# Mutating a nanobody against a bacterial cupin domain-containing protein

Target sequence: MGSSLERIISTGQTTPAGEWYDQDTDEWVILLQGEAEISYADGSTIKLGKGDYVFIPAHQKHRIEYTTSEPACLWLAVHVNKGNPERN

Starting nanobody, numbered sequentially: QVKLEESGGGLVQAGGSLRLSCAASGRTSGLLLVGWFRQTPGKERELVAAISLLRGSTHYADSVKGRFTISRDNAKSTVYLQMNSLKPEDTAVYYCAAVDVEPVRLYWGPGTQVTVSS

In silico complex, binder last:
Amino acid sequence: MGSSLERIISTGQTTPAGEWYDQDTDEWVILLQGEAEISYADGSTIKLGKGDYVFIPAHQKHRIEYTTSEPACLWLAVHVNKGNPERN
Amino acid sequence: QVKLEESGGGLVQAGGSLRLSCAASGRTSGLLLVGWFRQTPGKERELVAAISLLRGSTHYADSVKGRFTISRDNAKSTVYLQMNSLKPEDTAVYYCAAVDVEPVRLYWGPGTQVTVSS
Repeated sequence: MGSSLERIISTGQTTPAGEWYDQDTDEWVILLQGEAEISYADGSTIKLGKGDYVFIPAHQKHRIEYTTSEPACLWLAVHVNKGNPERN
Repeated sequence: QVKLEESGGGLVQAGGSLRLSCAASGRTSGLLLVGWFRQTPGKERELVAAISLLRGSTHYADSVKGRFTISRDNAKSTVYLQMNSLKPEDTAVYYCAAVDVEPVRLYWGPGTQVTVSS
């Protein structure tokens, strides 16, 4: 499994209370439009505006605290496989 | 189409320095983010450093903070990784990766070997 890329639109959605994302892949998460805030299990947070990004290692729990709806947030998520480099 | 080429790898003694270059060619106007990853045989590829081409913001893995510096030269479409105070644990193939938004795509270079001898 190599890398994959997806485009995500959010319009004010946040991670439901008490829930966390916990993914098997490393991620680059880039905000292309809108404003957002991500928090981590250790209590740290990061605010994102247009052109900002975060790198989220596999299994680092995180949640979306805030996204704008006007404008809608346009995200790009790049999932990088933690295994071997792909043999395509 | 974008093509990435790494250069600057090689053999160096512990405590030494190397500067890696990632040159992007082709239609580079849509590139947003460039990062350096590394991989040793039998281990996971890990992010080393990244830089936003839009904002200039940087990110570093904890294992390299204070020793490595990522930078860019917009006029040459080139991103650099200055690696100082090198350790044997830094031995790996180093890959440049770039995120393009026109079209949305991830590009990888072929990689360059860095070997740090004790």

All structures and binding changes described here are computed predictions, not measurements.

## Trial 1: S57R and L106K

With S to R at position 57 in the binder's CDR2 and L to K at position 106 in CDR3, predicted affinity falls. Both mutations add positive charge, but neither design has a reliable placement on the target, so contacts cannot explain the loss. The starting design remains the reference, the best so far, on which each trial builds.

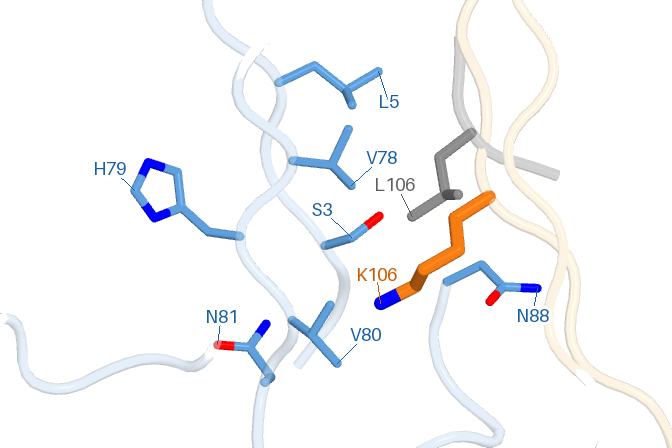
L to K at position 106 near target L5 and V78, with the old side chain gray, the new one orange and target residues blue. Dashes in these pictures mark polar contacts in a single prediction; only those that persist from model to model count as bonds in the text.

## Trial 2: I51M and S52Y

Changing I to M at position 51 and S to Y at position 52 lowers predicted affinity. CDR2 gains an aromatic ring, but its position against the target is uncertain, and the reference stands.

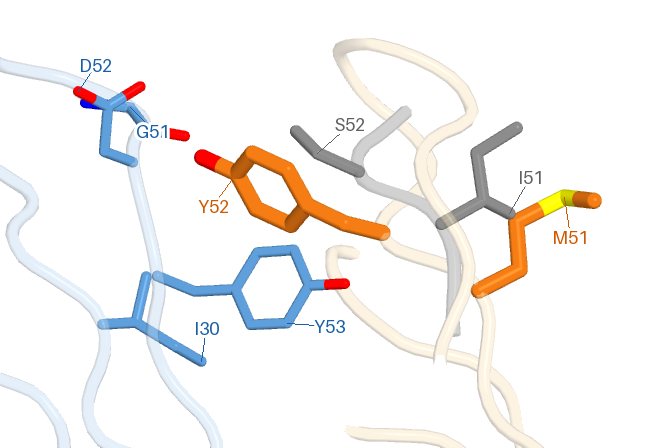
I to M at position 51 and S to Y at position 52, near target D52 and Y53.

## Trial 3: L32D, V34N and A50I

This trial combines L to D at position 32, V to N at position 34 and A to I at position 50, and predicted affinity falls. CDR1 becomes more polar and CDR2 bulkier, with no dependable contacts to show which matters.

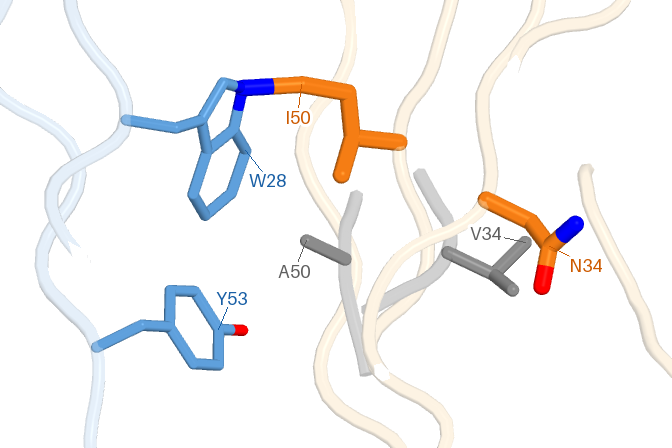
A to I at position 50 and V to N at position 34, near target W28 and Y53.

## Trial 4: L33Y

After L to Y at position 33, predicted affinity falls. The larger CDR1 side chain leaves the binding mode unresolved and is not kept.

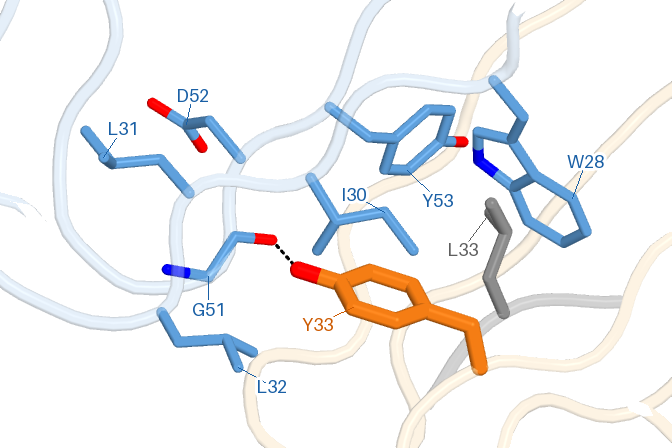
L to Y at position 33, near target W28, I30 and Y53.

## Trial 5: L54V and V104L

L to V at position 54 and V to L at position 104 leave predicted affinity about level. These conservative swaps in CDR2 and CDR3 yield no trustworthy interface, and the reference is unchanged.

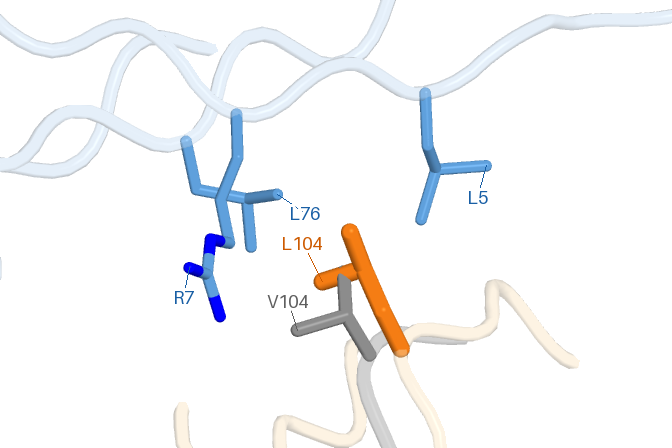
V to L at position 104, near target L5, R7 and L76.

## Trial 6: L32W

With L to W at position 32, predicted affinity rises, and the variant becomes the reference. The binder now has a well-defined placement, with W32 of CDR1 resting against target L32, K50 and G51. The broad indole ring may cover this patch better than leucine can.

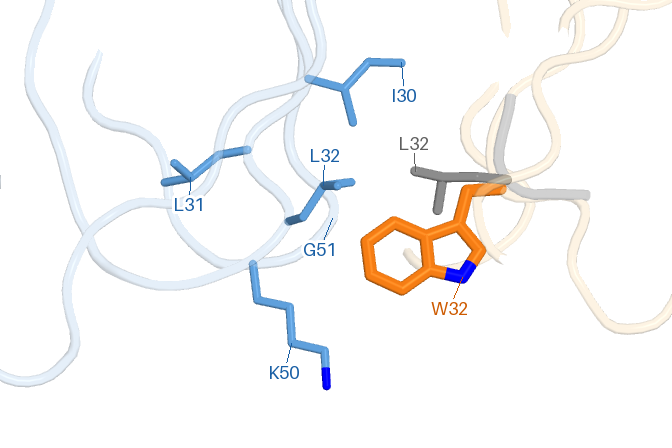
L to W at position 32, near target L32, K50 and G51.

## Trial 7: S57G and L106R

Pairing S to G at position 57 with L to R at position 106 makes predicted affinity fall sharply. In the reference, binder S57 forms a backbone hydrogen bond to target Y53, and binder L106 lies against target L5 and V78. The variant cannot be placed reliably. Glycine may loosen CDR2, or arginine may bring charge into a hydrophobic patch.

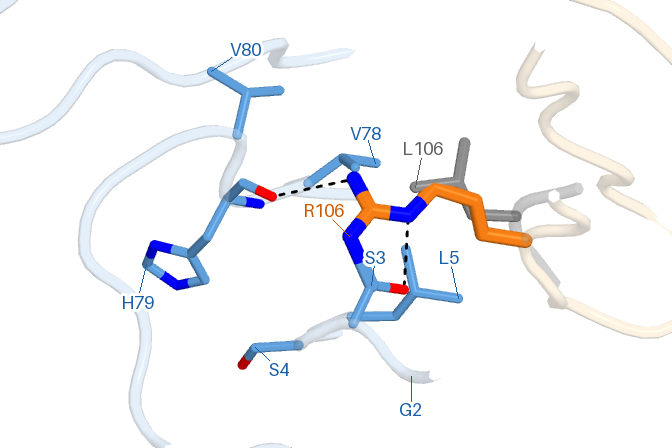
L to R at position 106, near target L5 and V78.

## Trial 8: G35M and V99L

On changing G to M at position 35 and V to L at position 99, predicted affinity falls steeply. Beforehand, G35 of CDR1 only grazes target W28, while V99 of CDR3 sits against target W28 and I30. The defined binding mode disappears, perhaps because there is little room for added bulk here.

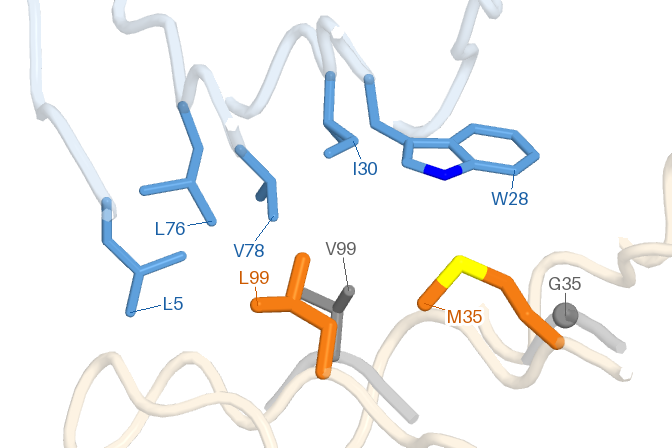
G to M at position 35 and V to L at position 99, near target W28 and I30.

## Trial 9: L33Y

L to Y at position 33 returns, now beside binder W32, and predicted affinity falls a long way. Binder L33 nestles among target W28, I30 and Y53, whereas the tyrosine variant has no reliable placement. The ring seems poorly accommodated in this version of the binder.

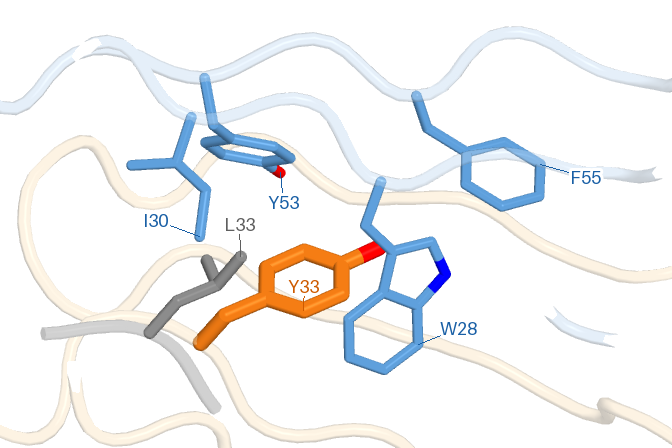
L to Y at position 33, near target W28, I30, Y53 and F55.

## Trial 10: S57V

With S to V at position 57, predicted affinity holds roughly steady. Valine keeps the backbone hydrogen bond to target Y53 and adds packing against it. Binder H59 gains contact with target F55, while binder R55 loses its packing against target G51. These shifts may offset each other, and the reference keeps serine.

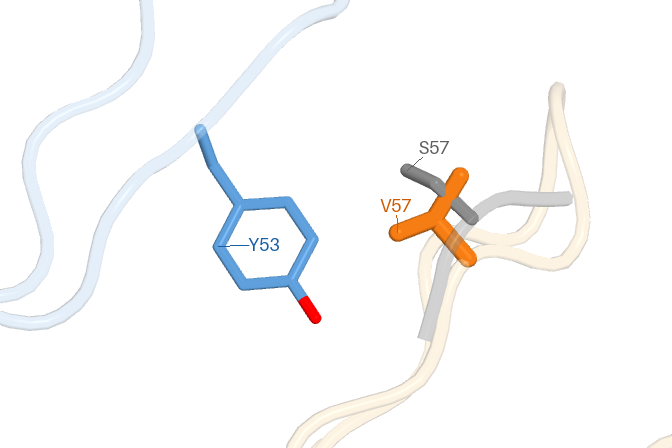
S to V at position 57, beside target Y53.

## Trial 11: R55P, S57A and T58A

CDR2 receives R to P at position 55, S to A at position 57 and T to A at position 58, and predicted affinity falls heavily. Binder R55 normally forms a salt bridge with target D52 and a hydrogen bond to the target K50 backbone, while binder T58 only brushes target Y53. Proline cannot replace arginine's polar interactions, a plausible but unisolated reason why the placement becomes uncertain.

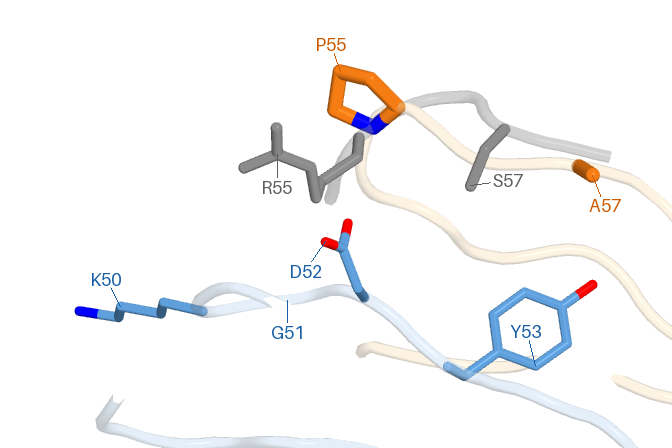
R to P at position 55 and S to A at position 57, near target K50, D52 and Y53.

## Trial 12: A50P, L54G and V104I

With A to P at position 50, L to G at position 54 and V to I at position 104, predicted affinity falls. Binder A50 contacts target W28 and Y53, with a backbone hydrogen bond to the latter. Binder L54 hardly reaches the target, and binder V104 meets target L5, R7 and L76. The new contacts are unresolved, though proline may distort the CDR2 backbone.

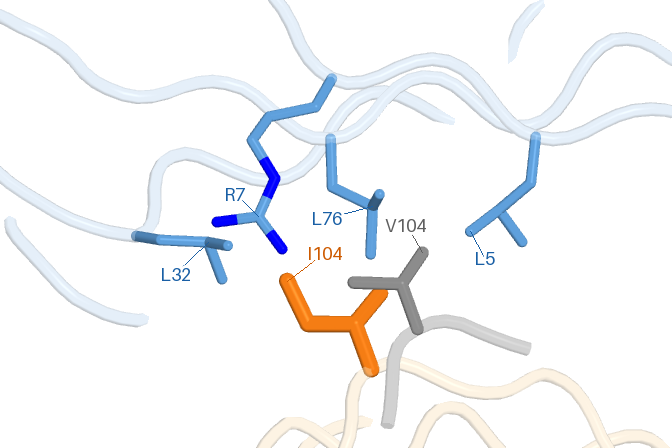
V to I at position 104, near target L5, R7 and L76.

## Trial 13: A50P, S57L and V101T

When A to P at position 50 joins S to L at position 57 and V to T at position 101, predicted affinity falls sharply. No dependable interface remains. The first two mutations alter residues whose backbones bond to target Y53, and the third puts a hydroxyl where CDR3 meets hydrophobic target L32. Any could contribute.

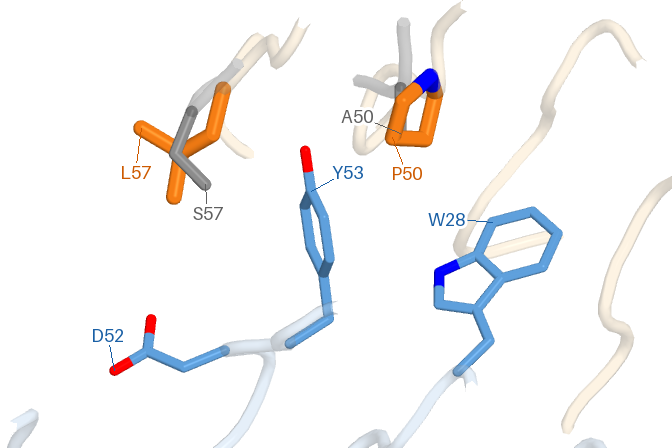
A to P at position 50 and S to L at position 57, near target W28 and Y53.

## Trial 14: W32L, S52N and L54D

After W to L at position 32, S to N at position 52 and L to D at position 54, predicted affinity falls. The placement is uncertain again, consistent with removing the tryptophan that established it. Changes to binder S52, against target Y53, and binder L54, near acidic target D52 along the same target segment, may also matter.

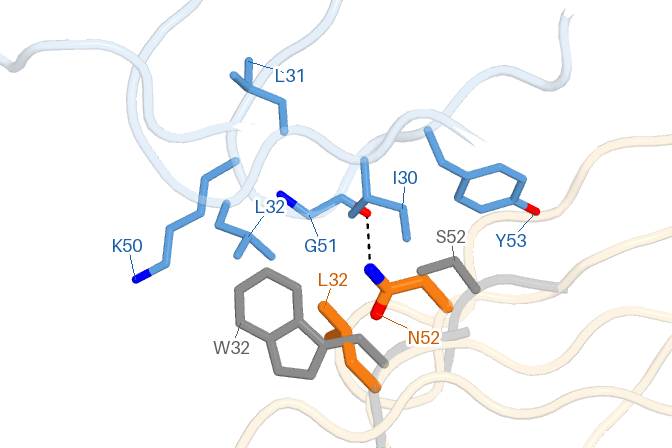
W to L at position 32 and S to N at position 52, near target L32, K50, G51 and Y53.

## Trial 15: R55K and V104E

With R to K at position 55 and V to E at position 104, predicted affinity rises, and both enter the reference. Binder K55 preserves the salt bridge to target D52 and the hydrogen bond to the target K50 backbone. Binder E104 gives up target L5 but still contacts target R7 and L76, adding a salt bridge to R7. That new charge pair is the likelier cause, although neither mutation is tested alone.

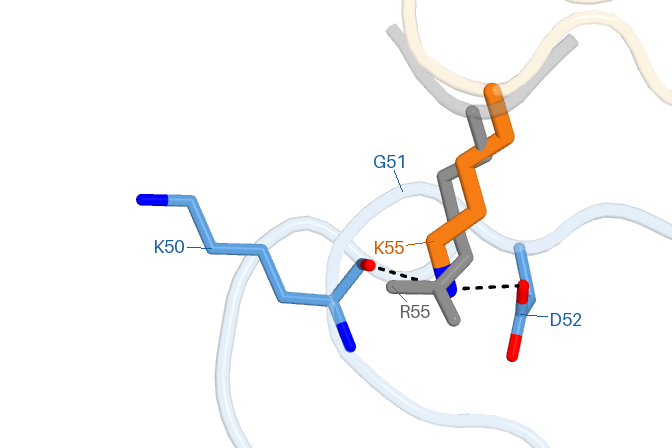
R to K at position 55, near target K50, G51 and D52.

## Trial 16: L33Y, A50L and S57T

Combining L to Y at position 33, A to L at position 50 and S to T at position 57 raises predicted affinity, and all three carry forward. Binder Y33 retains contact with target W28, I30 and Y53 and adds a hydrogen bond to the target G51 backbone. Binder L50 reaches beyond target W28 and Y53 to F55 but loses its backbone bond to Y53, while binder T57 keeps its own.

Tyrosine alone lowers predicted affinity in trials 4 and 9, so its value appears to depend on the surrounding binder residues.

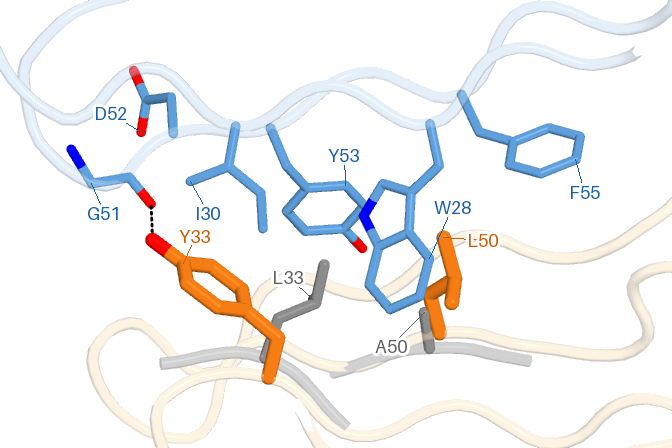
L to Y at position 33 and A to L at position 50, near target W28, G51, Y53 and F55.

## Trial 17: I51V and L106P

With I to V at position 51 and L to P at position 106, predicted affinity falls steeply. Binder I51 only skims target Y53, whereas binder L106 lies against target S3, L5 and V78. The variant has no settled placement. Proline is the stronger suspect, since it shortens the side chain's reach and constrains the backbone.

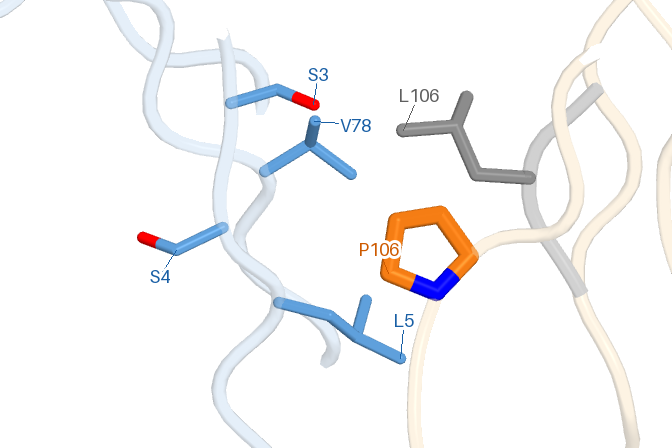
L to P at position 106, near target S3, L5 and V78.

## Trial 18: Y33F and L50V

Y to F at position 33 and L to V at position 50 lower predicted affinity. Binder F33 keeps the ring's packing but lacks the hydrogen bond to target G51. Binder V50 no longer reaches target Y53, and binder H59 loses its backbone bond to that residue. The hydroxyl, the longer aliphatic chain or both seem useful, and the reference retains them.

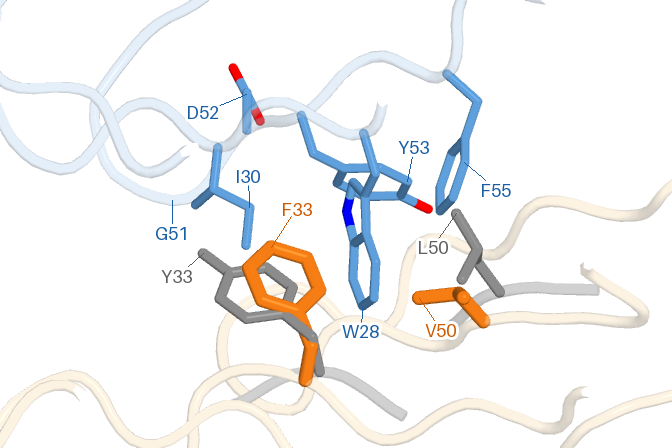
Y to F at position 33 and L to V at position 50, near target W28, G51 and Y53.

## Trial 19: V34Y and P103E

With V to Y at position 34 and P to E at position 103, predicted affinity rises, and both are kept. Direct contacts explain little: neither old residue steadily meets the target, Y34 in CDR1 only grazes target W28, and E103 in CDR3 has no steady partner.

Elsewhere, binder L50 gains a backbone bond to target Y53 and binder V101 reaches target L76, while binder V99 and W108 lose contact with target V78 and V80, respectively. The benefit may come indirectly, through loop shape.

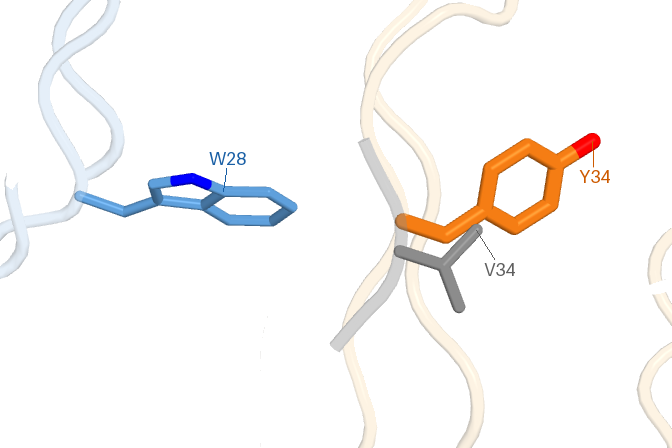
V to Y at position 34, beside target W28.

## The resulting design

The trial 19 variant is the best overall, with predicted affinity far above that of the start and a confidently modelled interface. It carries W32, Y33, Y34, L50, K55, T57, E103 and E104.

Final sequence: QVKLEESGGGLVQAGGSLRLSCAASGRTSGLWYYGWFRQTPGKERELVALISLLKGTTHYADSVKGRFTISRDNAKSTVYLQMNSLKPEDTAVYYCAAVDVEEERLYWGPGTQVTVSS

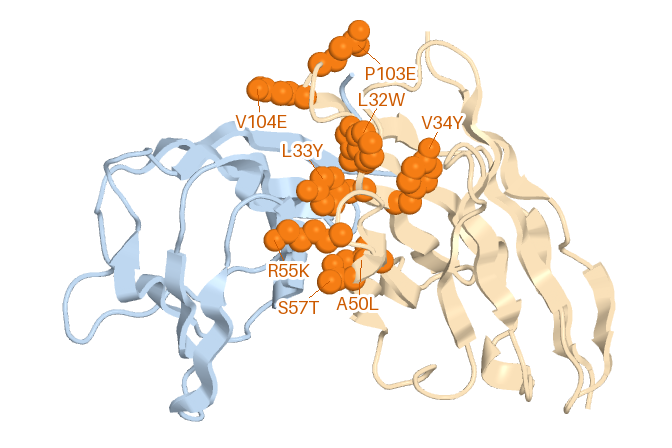
The final complex, with the target pale blue, the binder pale orange and side chains that differ from the start as orange spheres.

## What this target wants from a binder

The predictions favor hydrophobic coverage of the target's strands. Binder Y33, L50 and V99 cover target W28, I30, Y53 and F55, helped by framework F37 and L47. Binder V101 meets target L32 and L76, and binder L106 meets target L5 and V78. Tryptophan is favored at binder position 32, although it is not among the main final contacts.

Around this core, the predictions favor matched polar groups: a positive side chain at binder position 55 for target D52, a negative one at 104 for target R7, and backbone hydrogen bonds from positions 50, 57 and 59 to target Y53. Tyrosine at 33 can bond to target G51, but is favored only alongside other mutations.

Judging from combined mutations, the changes to avoid are proline at binder positions 50, 55 or 106, positive charge at 106, extra bulk at 35 and 99 together, and trimming Y33 and L50 together.